The target is a DUF6883 domain-containing protein from Cytophagales.

Target sequence: MPGRENAIVEDSKIAGYLLNLQHPDGRSKAGFFLRAGFGLGQAEEFRELLLRQAMWHQVSKTEQTKFGTKYIIDGIVETPHHFSFNLRTVWMLGADSEQPKLVTAYPLTP

Starting antibody Fv, numbered sequentially along each chain: VH: EVKLLESGPGLVAPSESLSITCTISGFSLTSASISWIRQPPGKGLEWLGVIGGDGDTSFNSLFKSRLSITRDNSKSQVFLEMDSLQTDDTAMYYCAKLFFAFKSHYWGQGTSVTVSS VL: EIVMTQSPKFMSTSIGDRVNITCKATQNIGMFLTWYQQKPGQSPQALIFLSTKRHTGVPARFTGSGSGTDFTLTINNVKSEDLADYFCLQDLDKLFTFGSGTKLEIK

Predicted starting complex, target first:
Amino acid sequence: MPGRENAIVEDSKIAGYLLNLQHPDGRSKAGFFLRAGFGLGQAEEFRELLLRQAMWHQVSKTEQTKFGTKYIIDGIVETPHHFSFNLRTVWMLGADSEQPKLVTAYPLTP
Amino acid sequence: EVKLLESGPGLVAPSESLSITCTISGFSLTSASISWIRQPPGKGLEWLGVIGGDGDTSFNSLFKSRLSITRDNSKSQVFLEMDSLQTDDTAMYYCAKLFFAFKSHYWGQGTSVTVSS
Amino acid sequence: EIVMTQSPKFMSTSIGDRVNITCKATQNIGMFLTWYQQKPGQSPQALIFLSTKRHTGVPARFTGSGSGTDFTLTINNVKSEDLADYFCLQDLDKLFTFGSGTKLEIK
């Protein structure tokens, strides 16, 4: 993924969405990540785990959009509870940007 | 509780091969990455390579041509093989579960390998 | 490859002093930096995870700070038991890399 070393996970994606049990579209994801050991008290750990996905794994799929390029990166994550799962992260690199931004993340079933 | 224990030959002749076994307990090899690290006497730590929970391996480029990492999940064992040893391969060899977040990294006690005629 | 530059290589200090050990990464590693202590004759023991988080049982006089490329381990009120080698590890990249180490001696 171009610019992977500059990738960002915005605070609103962490506390406001992926770890927000009250978010209309994200609460099922938040429920999963909580059971995996990532609550709001681990928000910094969760951000760095998501950034590591961009560093450790190859792009699984690329999609062109009118706002830029969407990159899908899949990879195995070890959790604080000593189990692992396959995590999909979706990143957007805007046409005029060198910083991919996290769009979403969710577990893949085996 | 998580434990790792290395077992190796102690003494190896120059140009011979090294084989070290890491026996683990307290977790499944399919759910963790296991790294191999060595430390030459009086020197720093050198990361050698890793085997992931899916069985995929990655190696330090300086050692890649001489290394193999394999495992037996049913025996909870990880194996390090190194070819063409020389005297500067003398070191303490460790297996480790290097994990992020608030869980401890777990190291074995190490096994000493001396490469000498 | 992410290279970790650790300094100083050697430090001699007195009981009660404050010590700073630094690691610098060649690229942004976020907070994926672990500090290790290795006492003579022992395997490395983790002190600090994720740049700033103390492992259970680690005294509060050990603190970690920094993010991105510049990281510091601080030992406040150094004690005789702190005689050890100290190493940083970046664990963001699969090709894990250690700092070269800092030998801390107590006068």

All structures and effects on binding described here are computed predictions, not laboratory measurements.

## Variant 1

The mutations are heavy-chain Ser31→Val and Phe99→Tyr, at residues that pack against target Phe83 and Glu78, respectively. The variant is a poorer predicted binder than the starting design, which remains the incumbent. It cannot be placed reliably on the target, so neither the branched valine nor the tyrosine hydroxyl can be singled out.

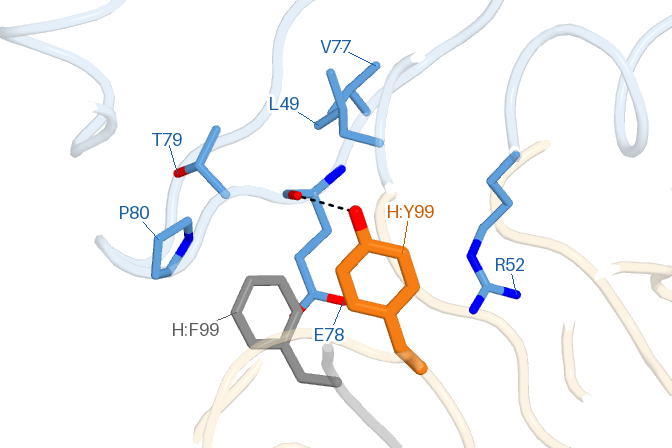
Heavy-chain Phe99→Tyr near target Arg52, Glu78 and Pro80, with the old side chain gray, the new one orange and target residues blue. Here and below, any dashes link polar atoms that lie close in one sampled model; only those that persist from model to model count as bonds in the text.

## Variant 2

Light-chain Gly30→Tyr adds a ring in CDR-L1, where glycine makes no steady target contact. The mutation is predicted to be harmful and is dropped. The binding pose is uncertain, but a bulky, rigid ring may fit poorly here.

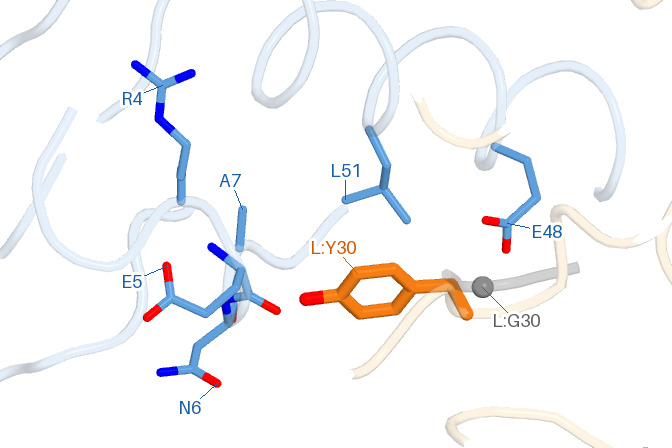
Light-chain Gly30→Tyr, laid onto the earlier design's pose, near target Glu5, Asn6 and Leu51.

## Variant 3

Heavy-chain Ala101→Leu comes with light-chain Leu92→Met and Lys94→Arg. Ala101 grazes target Pro80, while Leu92 and Lys94 rest on target Met55 and Trp56, respectively. The modelled interface deteriorates, and the incumbent stays. No dependable pose emerges to show which of these longer side chains is responsible.

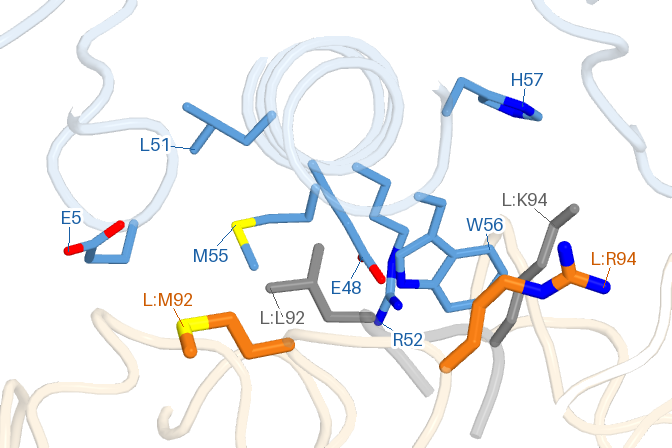
Light-chain Leu92→Met and Lys94→Arg near target Met55 and Trp56.

## Variant 4

This variant combines heavy-chain Phe99→Gly with light-chain Leu92→Pro and Phe96→Met. The old residues pack on target Glu78, Met55 and Trp56, in that order. It is predicted to bind worse and is set aside. Its placement is unresolved, though removing hydrophobic bulk from both CDR3 loops at once may cost too much packing.

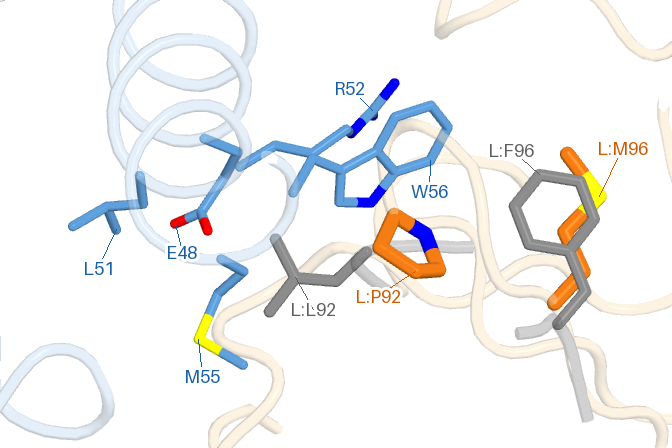
Light-chain Leu92→Pro and Phe96→Met, laid onto the earlier design's pose, near target Met55 and Trp56.

## Variant 5

Heavy-chain Ser31→Trp replaces the serine against target Phe83, and heavy-chain Lys103→Gln neutralizes a residue with no lasting target contact. Together they are predicted to be harmful, and neither is kept. Tryptophan may be too large for the site, but with no trustworthy pose, the lost charge could equally be the cause.

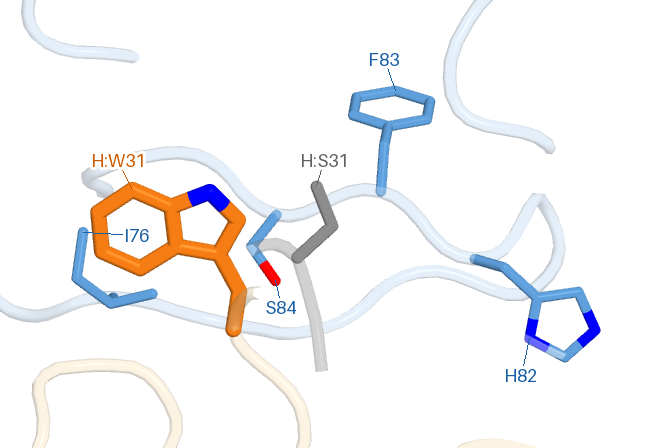
Heavy-chain Ser31→Trp near target His82, Phe83 and Ser84.

## Variant 6

Heavy-chain Gly53→Pro changes a CDR-H2 residue that has no steady hold on the target. The modelled interface improves, and this variant becomes the incumbent.

Pro53 packs on Ile76 and Glu78 in a target strand. Elsewhere, heavy-chain Thr30 gains a backbone hydrogen bond to target Ser84, heavy-chain Phe100 packs on target Glu48, and light-chain Asn28 hydrogen-bonds to target Asn6. Proline probably supplies a compact nonpolar surface while stiffening the loop, which may help the whole Fv settle.

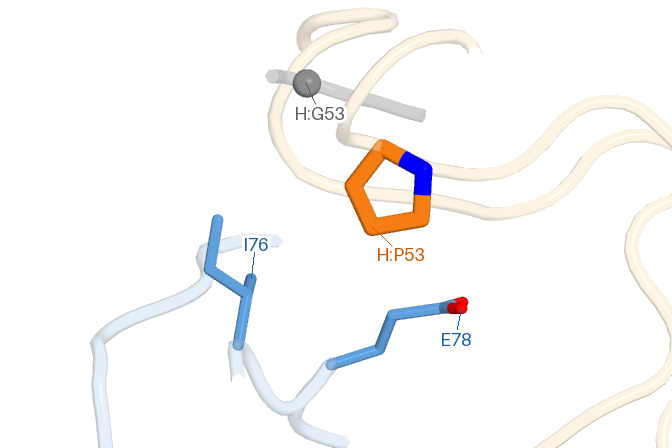
Heavy-chain Gly53→Pro beside target Ile76 and Glu78.

## Variant 7

The light chain takes Asn28→Ser, Gly30→Tyr and Asp93→Asn. Asn28 packs on target Glu5 and hydrogen-bonds to Asn6, Gly30 brushes Glu5, and Asp93 forms a salt bridge with target Arg4. The result is a far poorer predicted binder, so the incumbent stands.

No convincing pose is found. Tyr30 was already unfavorable alone, and shortening Asn28 while removing the charge of Asp93 plausibly loosens the hold on the target's N-terminal helix as well.

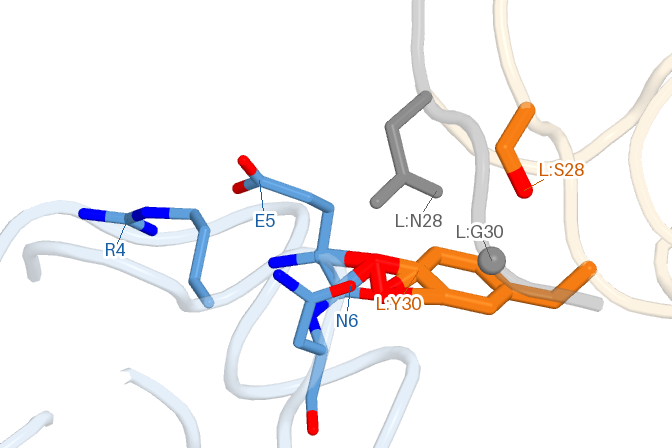
Light-chain Gly30→Tyr and Asn28→Ser near target Arg4, Glu5 and Asn6.

## Variant 8

Heavy-chain Phe99→Ile replaces a CDR-H3 ring that now lies against target Trp56. The mutation is predicted to be harmless but brings no clear gain, so Phe99 stays. Isoleucine packs on target Glu78 instead, suggesting that a sizeable hydrophobic side chain can serve here without being aromatic.

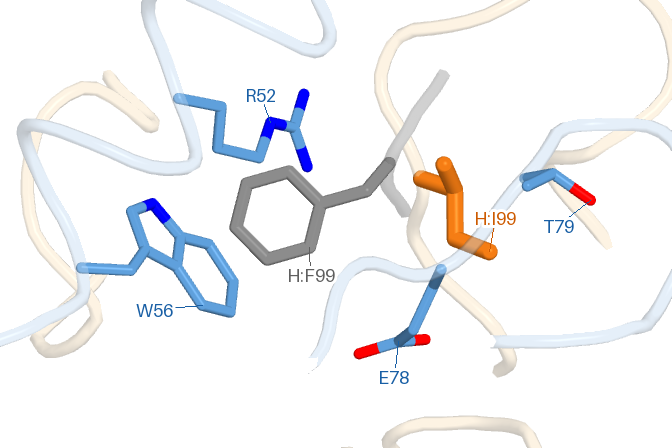
Heavy-chain Phe99→Ile near target Trp56 and Glu78.

## Variant 9

In CDR-H1, heavy-chain Thr30→Leu accompanies Ser31→Asp. Thr30 makes a backbone hydrogen bond to target Ser84, and Ser31 packs on target Phe83. The variant is predicted to bind better, and both mutations enter the incumbent.

Leu30 keeps the backbone bond. Asp31 packs on target His82 and Phe83 and hydrogen-bonds to both the backbone and side chain of Ser84. Heavy-chain Phe100 trades target Glu48, Leu49 and Pro80 for Trp56, and light-chain Phe32 gains target Glu5. A short carboxylate seems well suited to the polar groups on this strand, though its effect is not separated from that of Leu30.

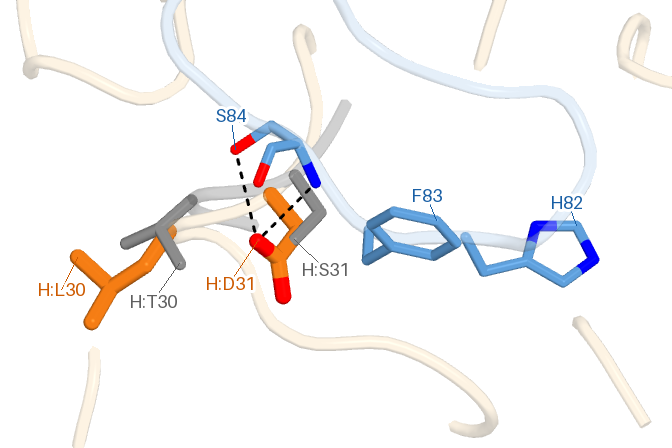
Heavy-chain Ser31→Asp and Thr30→Leu beside target His82, Phe83 and Ser84.

## Variant 10

Heavy-chain Phe102→Gly is combined with light-chain Gly30→Met and Lys94→Arg. Phe102 packs on target Glu45 and makes a backbone hydrogen bond to Glu48, Gly30 only skims target Glu5, and Lys94 lies on target Trp56. The set is predicted to be helpful and is carried forward.

Gly102 keeps the backbone bond, and heavy-chain Lys103 now packs on target Glu45 and forms a salt bridge with it. Met30 reaches target Glu5 and Met55, Arg94 stays on Trp56, and light-chain Phe32 loses target Glu5, Leu51 and Met55. Removing the ring may open the acidic helix to Lys103, and flexible methionine may fit where tyrosine did not, but no mutation is isolated.

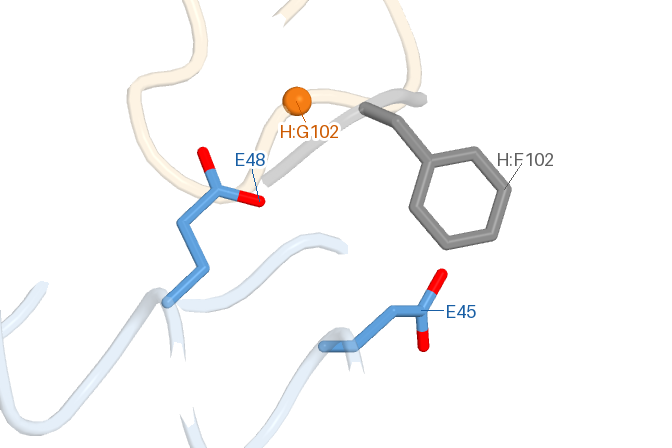
Heavy-chain Phe102→Gly beside target Glu45 and Glu48.

## Variant 11

Light-chain Leu92→Met alters the CDR-L3 residue resting on target Met55. The modelled interface is essentially unchanged in quality, and the incumbent keeps leucine. Methionine preserves the packing and adds a backbone hydrogen bond to target Trp56. The two similarly sized hydrophobic side chains appear to do the same job.

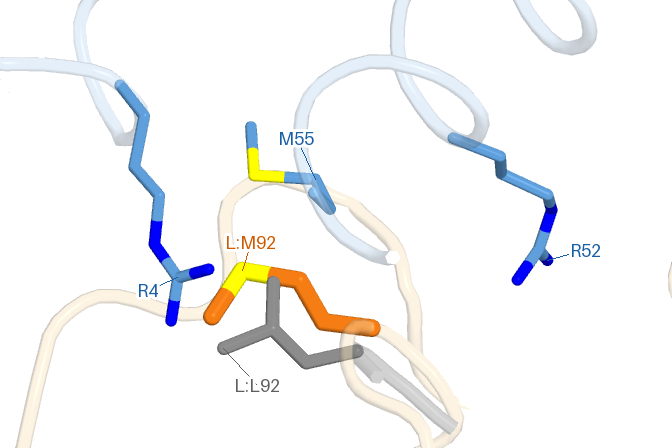
Light-chain Leu92→Met near target Arg52 and Met55.

## Variant 12

Light-chain Leu92→Pro changes the same neighbor of target Met55. This variant is predicted to bind far worse and is discarded.

Proline makes only glancing contact with target Met55 and Trp56. New packing by heavy-chain Asp31 on target His82, heavy-chain Pro53 on Ser84 and light-chain Asp93 on Trp56 does not compensate. Proline probably lacks the reach of leucine or methionine, and it may also distort the loop.

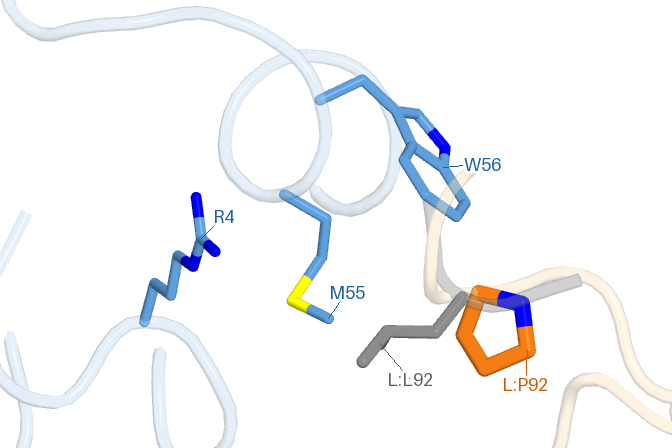
Light-chain Leu92→Pro near target Met55 and Trp56.

## Variant 13

Light-chain Phe96→Met replaces a ring that touched target Trp56 in the starting design but no longer makes steady contact. The variant is a better predicted binder and takes over as the incumbent. Met96 makes no steady target contact either, so contacts do not explain the gain. An indirect effect on loop packing is possible.

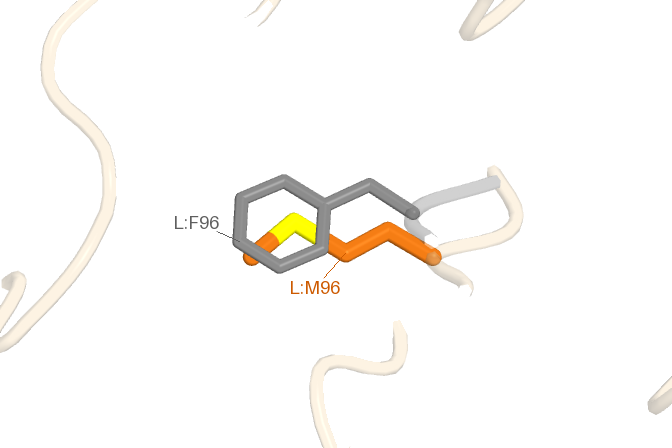
Light-chain Phe96→Met, with no target residue close enough to be drawn.

## Variant 14

Heavy-chain Asp31→Ser and Tyr106→His come with light-chain Asp91→Ser. Asp31 packs on target Phe83 and hydrogen-bonds to Ser84, Tyr106 packs on target His82, and Asp91 holds target Arg52 through a salt bridge and a backbone hydrogen bond. The modelled interface deteriorates sharply, and the incumbent is retained.

The Fv has no well-defined placement. Serine has neither the charge nor the reach of aspartate, so anchors on both chains are probably weakened, though their shares are unknown.

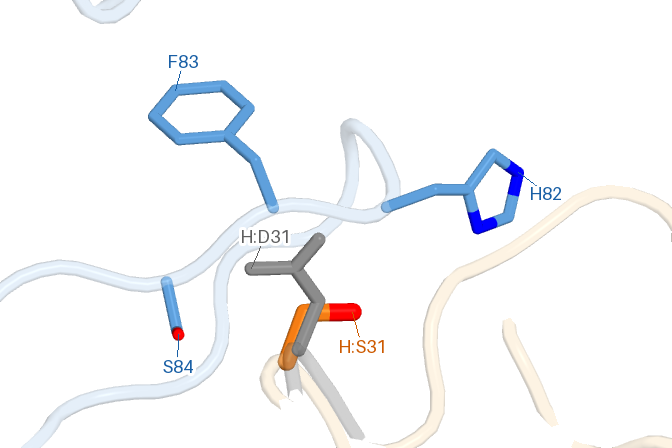
Heavy-chain Asp31→Ser, laid onto the earlier design's pose, near target Phe83 and Ser84.

## Variant 15

Heavy-chain Ala101→Asn, at a residue without steady target contact, is paired with light-chain Leu92→Met, against target Met55. The pair is predicted to be harmful and is not adopted.

Asn101 just reaches target Arg52, while Met92 repeats its earlier contacts. Light-chain Asn28 hydrogen-bonds to the backbone of target Glu5, and light-chain Met31 packs on target Glu48, but heavy-chain Phe100 and Lys103 lose their packing on Glu48 and Glu45, respectively. Since Met92 was neutral alone, a disturbance of CDR-H3 by Asn101 is the likelier cause.

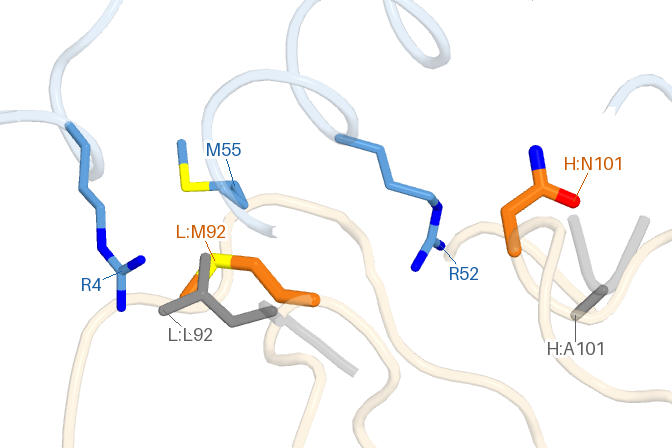
Light-chain Leu92→Met and heavy-chain Ala101→Asn, shown with target Arg52 and Met55.

## Variant 16

The light chain receives Met31→Lys and Leu92→Met. Met31 lightly touches target Leu51, and Leu92 packs on target Met55. Predicted to bind worse, the variant leaves the incumbent in place.

Lys31 only brushes target Glu44, and Met92 behaves as before. Heavy-chain Asp54 gains target Ile76, light-chain Phe32 gains Glu48, and light-chain Asn28 again bonds to the Glu5 backbone. These gains do not explain the decline, but a charge may suit the surroundings of Leu51 less well than methionine does.

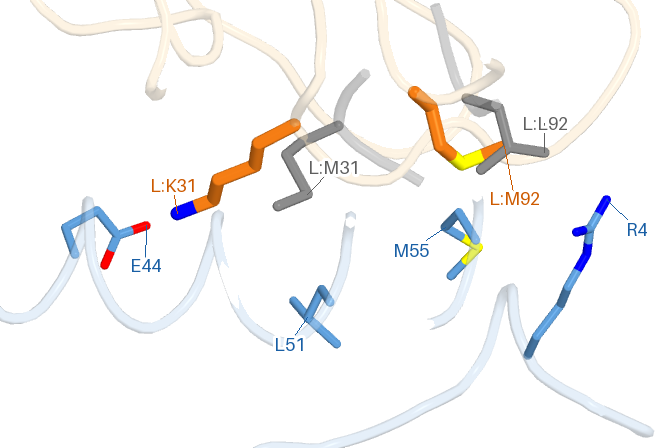
Light-chain Leu92→Met and Met31→Lys near target Glu44, Leu51 and Met55.

## Variant 17

Heavy-chain Ala101→Asn is now made alone, again replacing an alanine with no steady target contact. The variant is a poorer predicted binder, and alanine stays. Asn101 merely grazes target Pro80 and finds no hydrogen-bond partner on the target. Taken with the leucine in variant 3, this suggests that the position favors a small side chain.

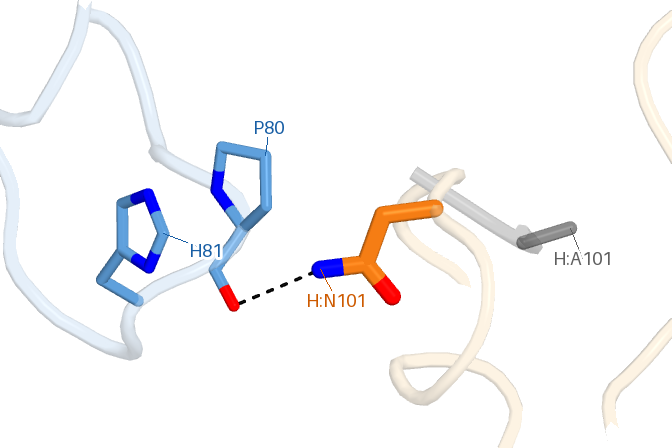
Heavy-chain Ala101→Asn near target Pro80 and His81.

## Variant 18

Heavy-chain Phe99→Asp is joined by light-chain Met31→Lys. Phe99 packs on target Trp56 and Glu78, and Met31 sits at the edge of target Leu51. The combination is predicted to be very harmful and is rejected.

Asp99 makes only faint contact with target Arg52, Glu78, Thr79 and Pro80, and heavy-chain Phe100 loses Thr79. Lys31 forms a salt bridge with target Glu44 and light-chain Asn28 bonds to the Glu5 backbone, but these are not enough. Losing hydrophobic packing while placing a negative charge beside Glu78 is probably costly, although Lys31 may contribute.

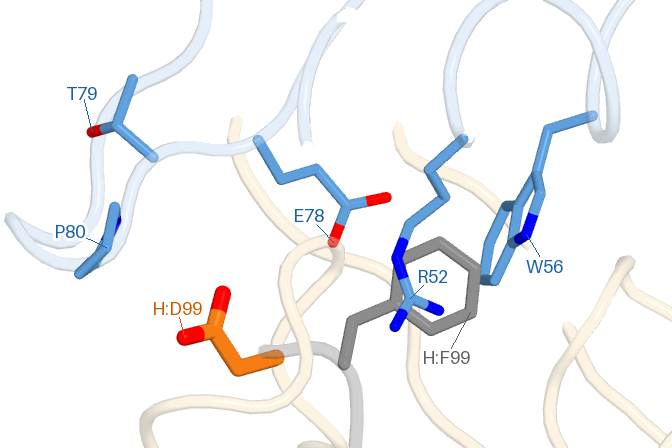
Heavy-chain Phe99→Asp near target Arg52, Trp56 and Glu78.

## The final design

The best design is variant 13, a far better predicted binder than the start, with a confidently modelled interface. It carries heavy-chain Thr30→Leu, Ser31→Asp, Gly53→Pro and Phe102→Gly, and light-chain Gly30→Met, Lys94→Arg and Phe96→Met.

Final sequence: VH: EVKLLESGPGLVAPSESLSITCTISGFSLLDASISWIRQPPGKGLEWLGVIGPDGDTSFNSLFKSRLSITRDNSKSQVFLEMDSLQTDDTAMYYCAKLFFAGKSHYWGQGTSVTVSS VL: EIVMTQSPKFMSTSIGDRVNITCKATQNIMMFLTWYQQKPGQSPQALIFLSTKRHTGVPARFTGSGSGTDFTLTINNVKSEDLADYFCLQDLDRLMTFGSGTKLEIK

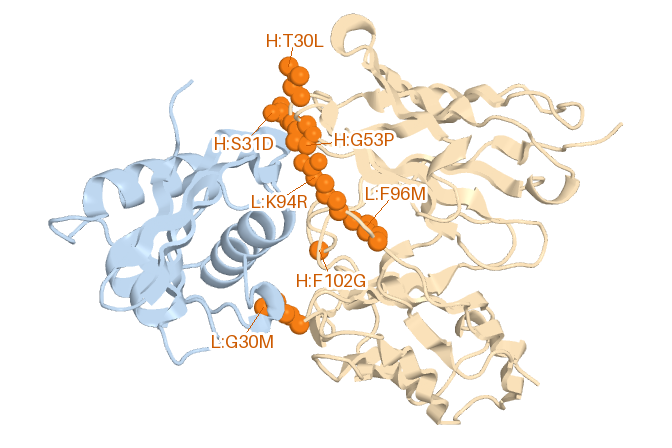
The final complex, with the target pale blue, the binder pale orange and side chains that differ from the start as orange spheres.

## What the target favors

Along the target's strands, the predictions favor compact heavy-chain residues: Pro53 against Ile76 and Glu78, and hydrogen bonds from Ser33 to Glu78 and from Asp31 to Ser84. Larger hydrophobic side chains fill the center, with heavy-chain Phe99 on target Trp56 and Glu78, and Phe100 between target Leu49 and Pro80. Heavy-chain Tyr106 covers target His82.

On the helices, the models favor leucine or methionine at light-chain 92 against target Met55, with light-chain Met30 on target Glu5 and Leu51 and Arg94 on Trp56. Complementary charges surround this packing: light-chain Asp91 with target Arg52, light-chain Asp93 with Arg4, and heavy-chain Lys103 with Glu45. Small residues appear to suit heavy-chain 101 and 102, and methionine is preferred at light-chain 96 without a direct contact.

The predictions argue most directly against light-chain Tyr30, light-chain Pro92 and heavy-chain Asn101. Combined mutations also caution against glycine or aspartate at heavy-chain 99, lysine at light-chain 31, and removing the interface aspartates.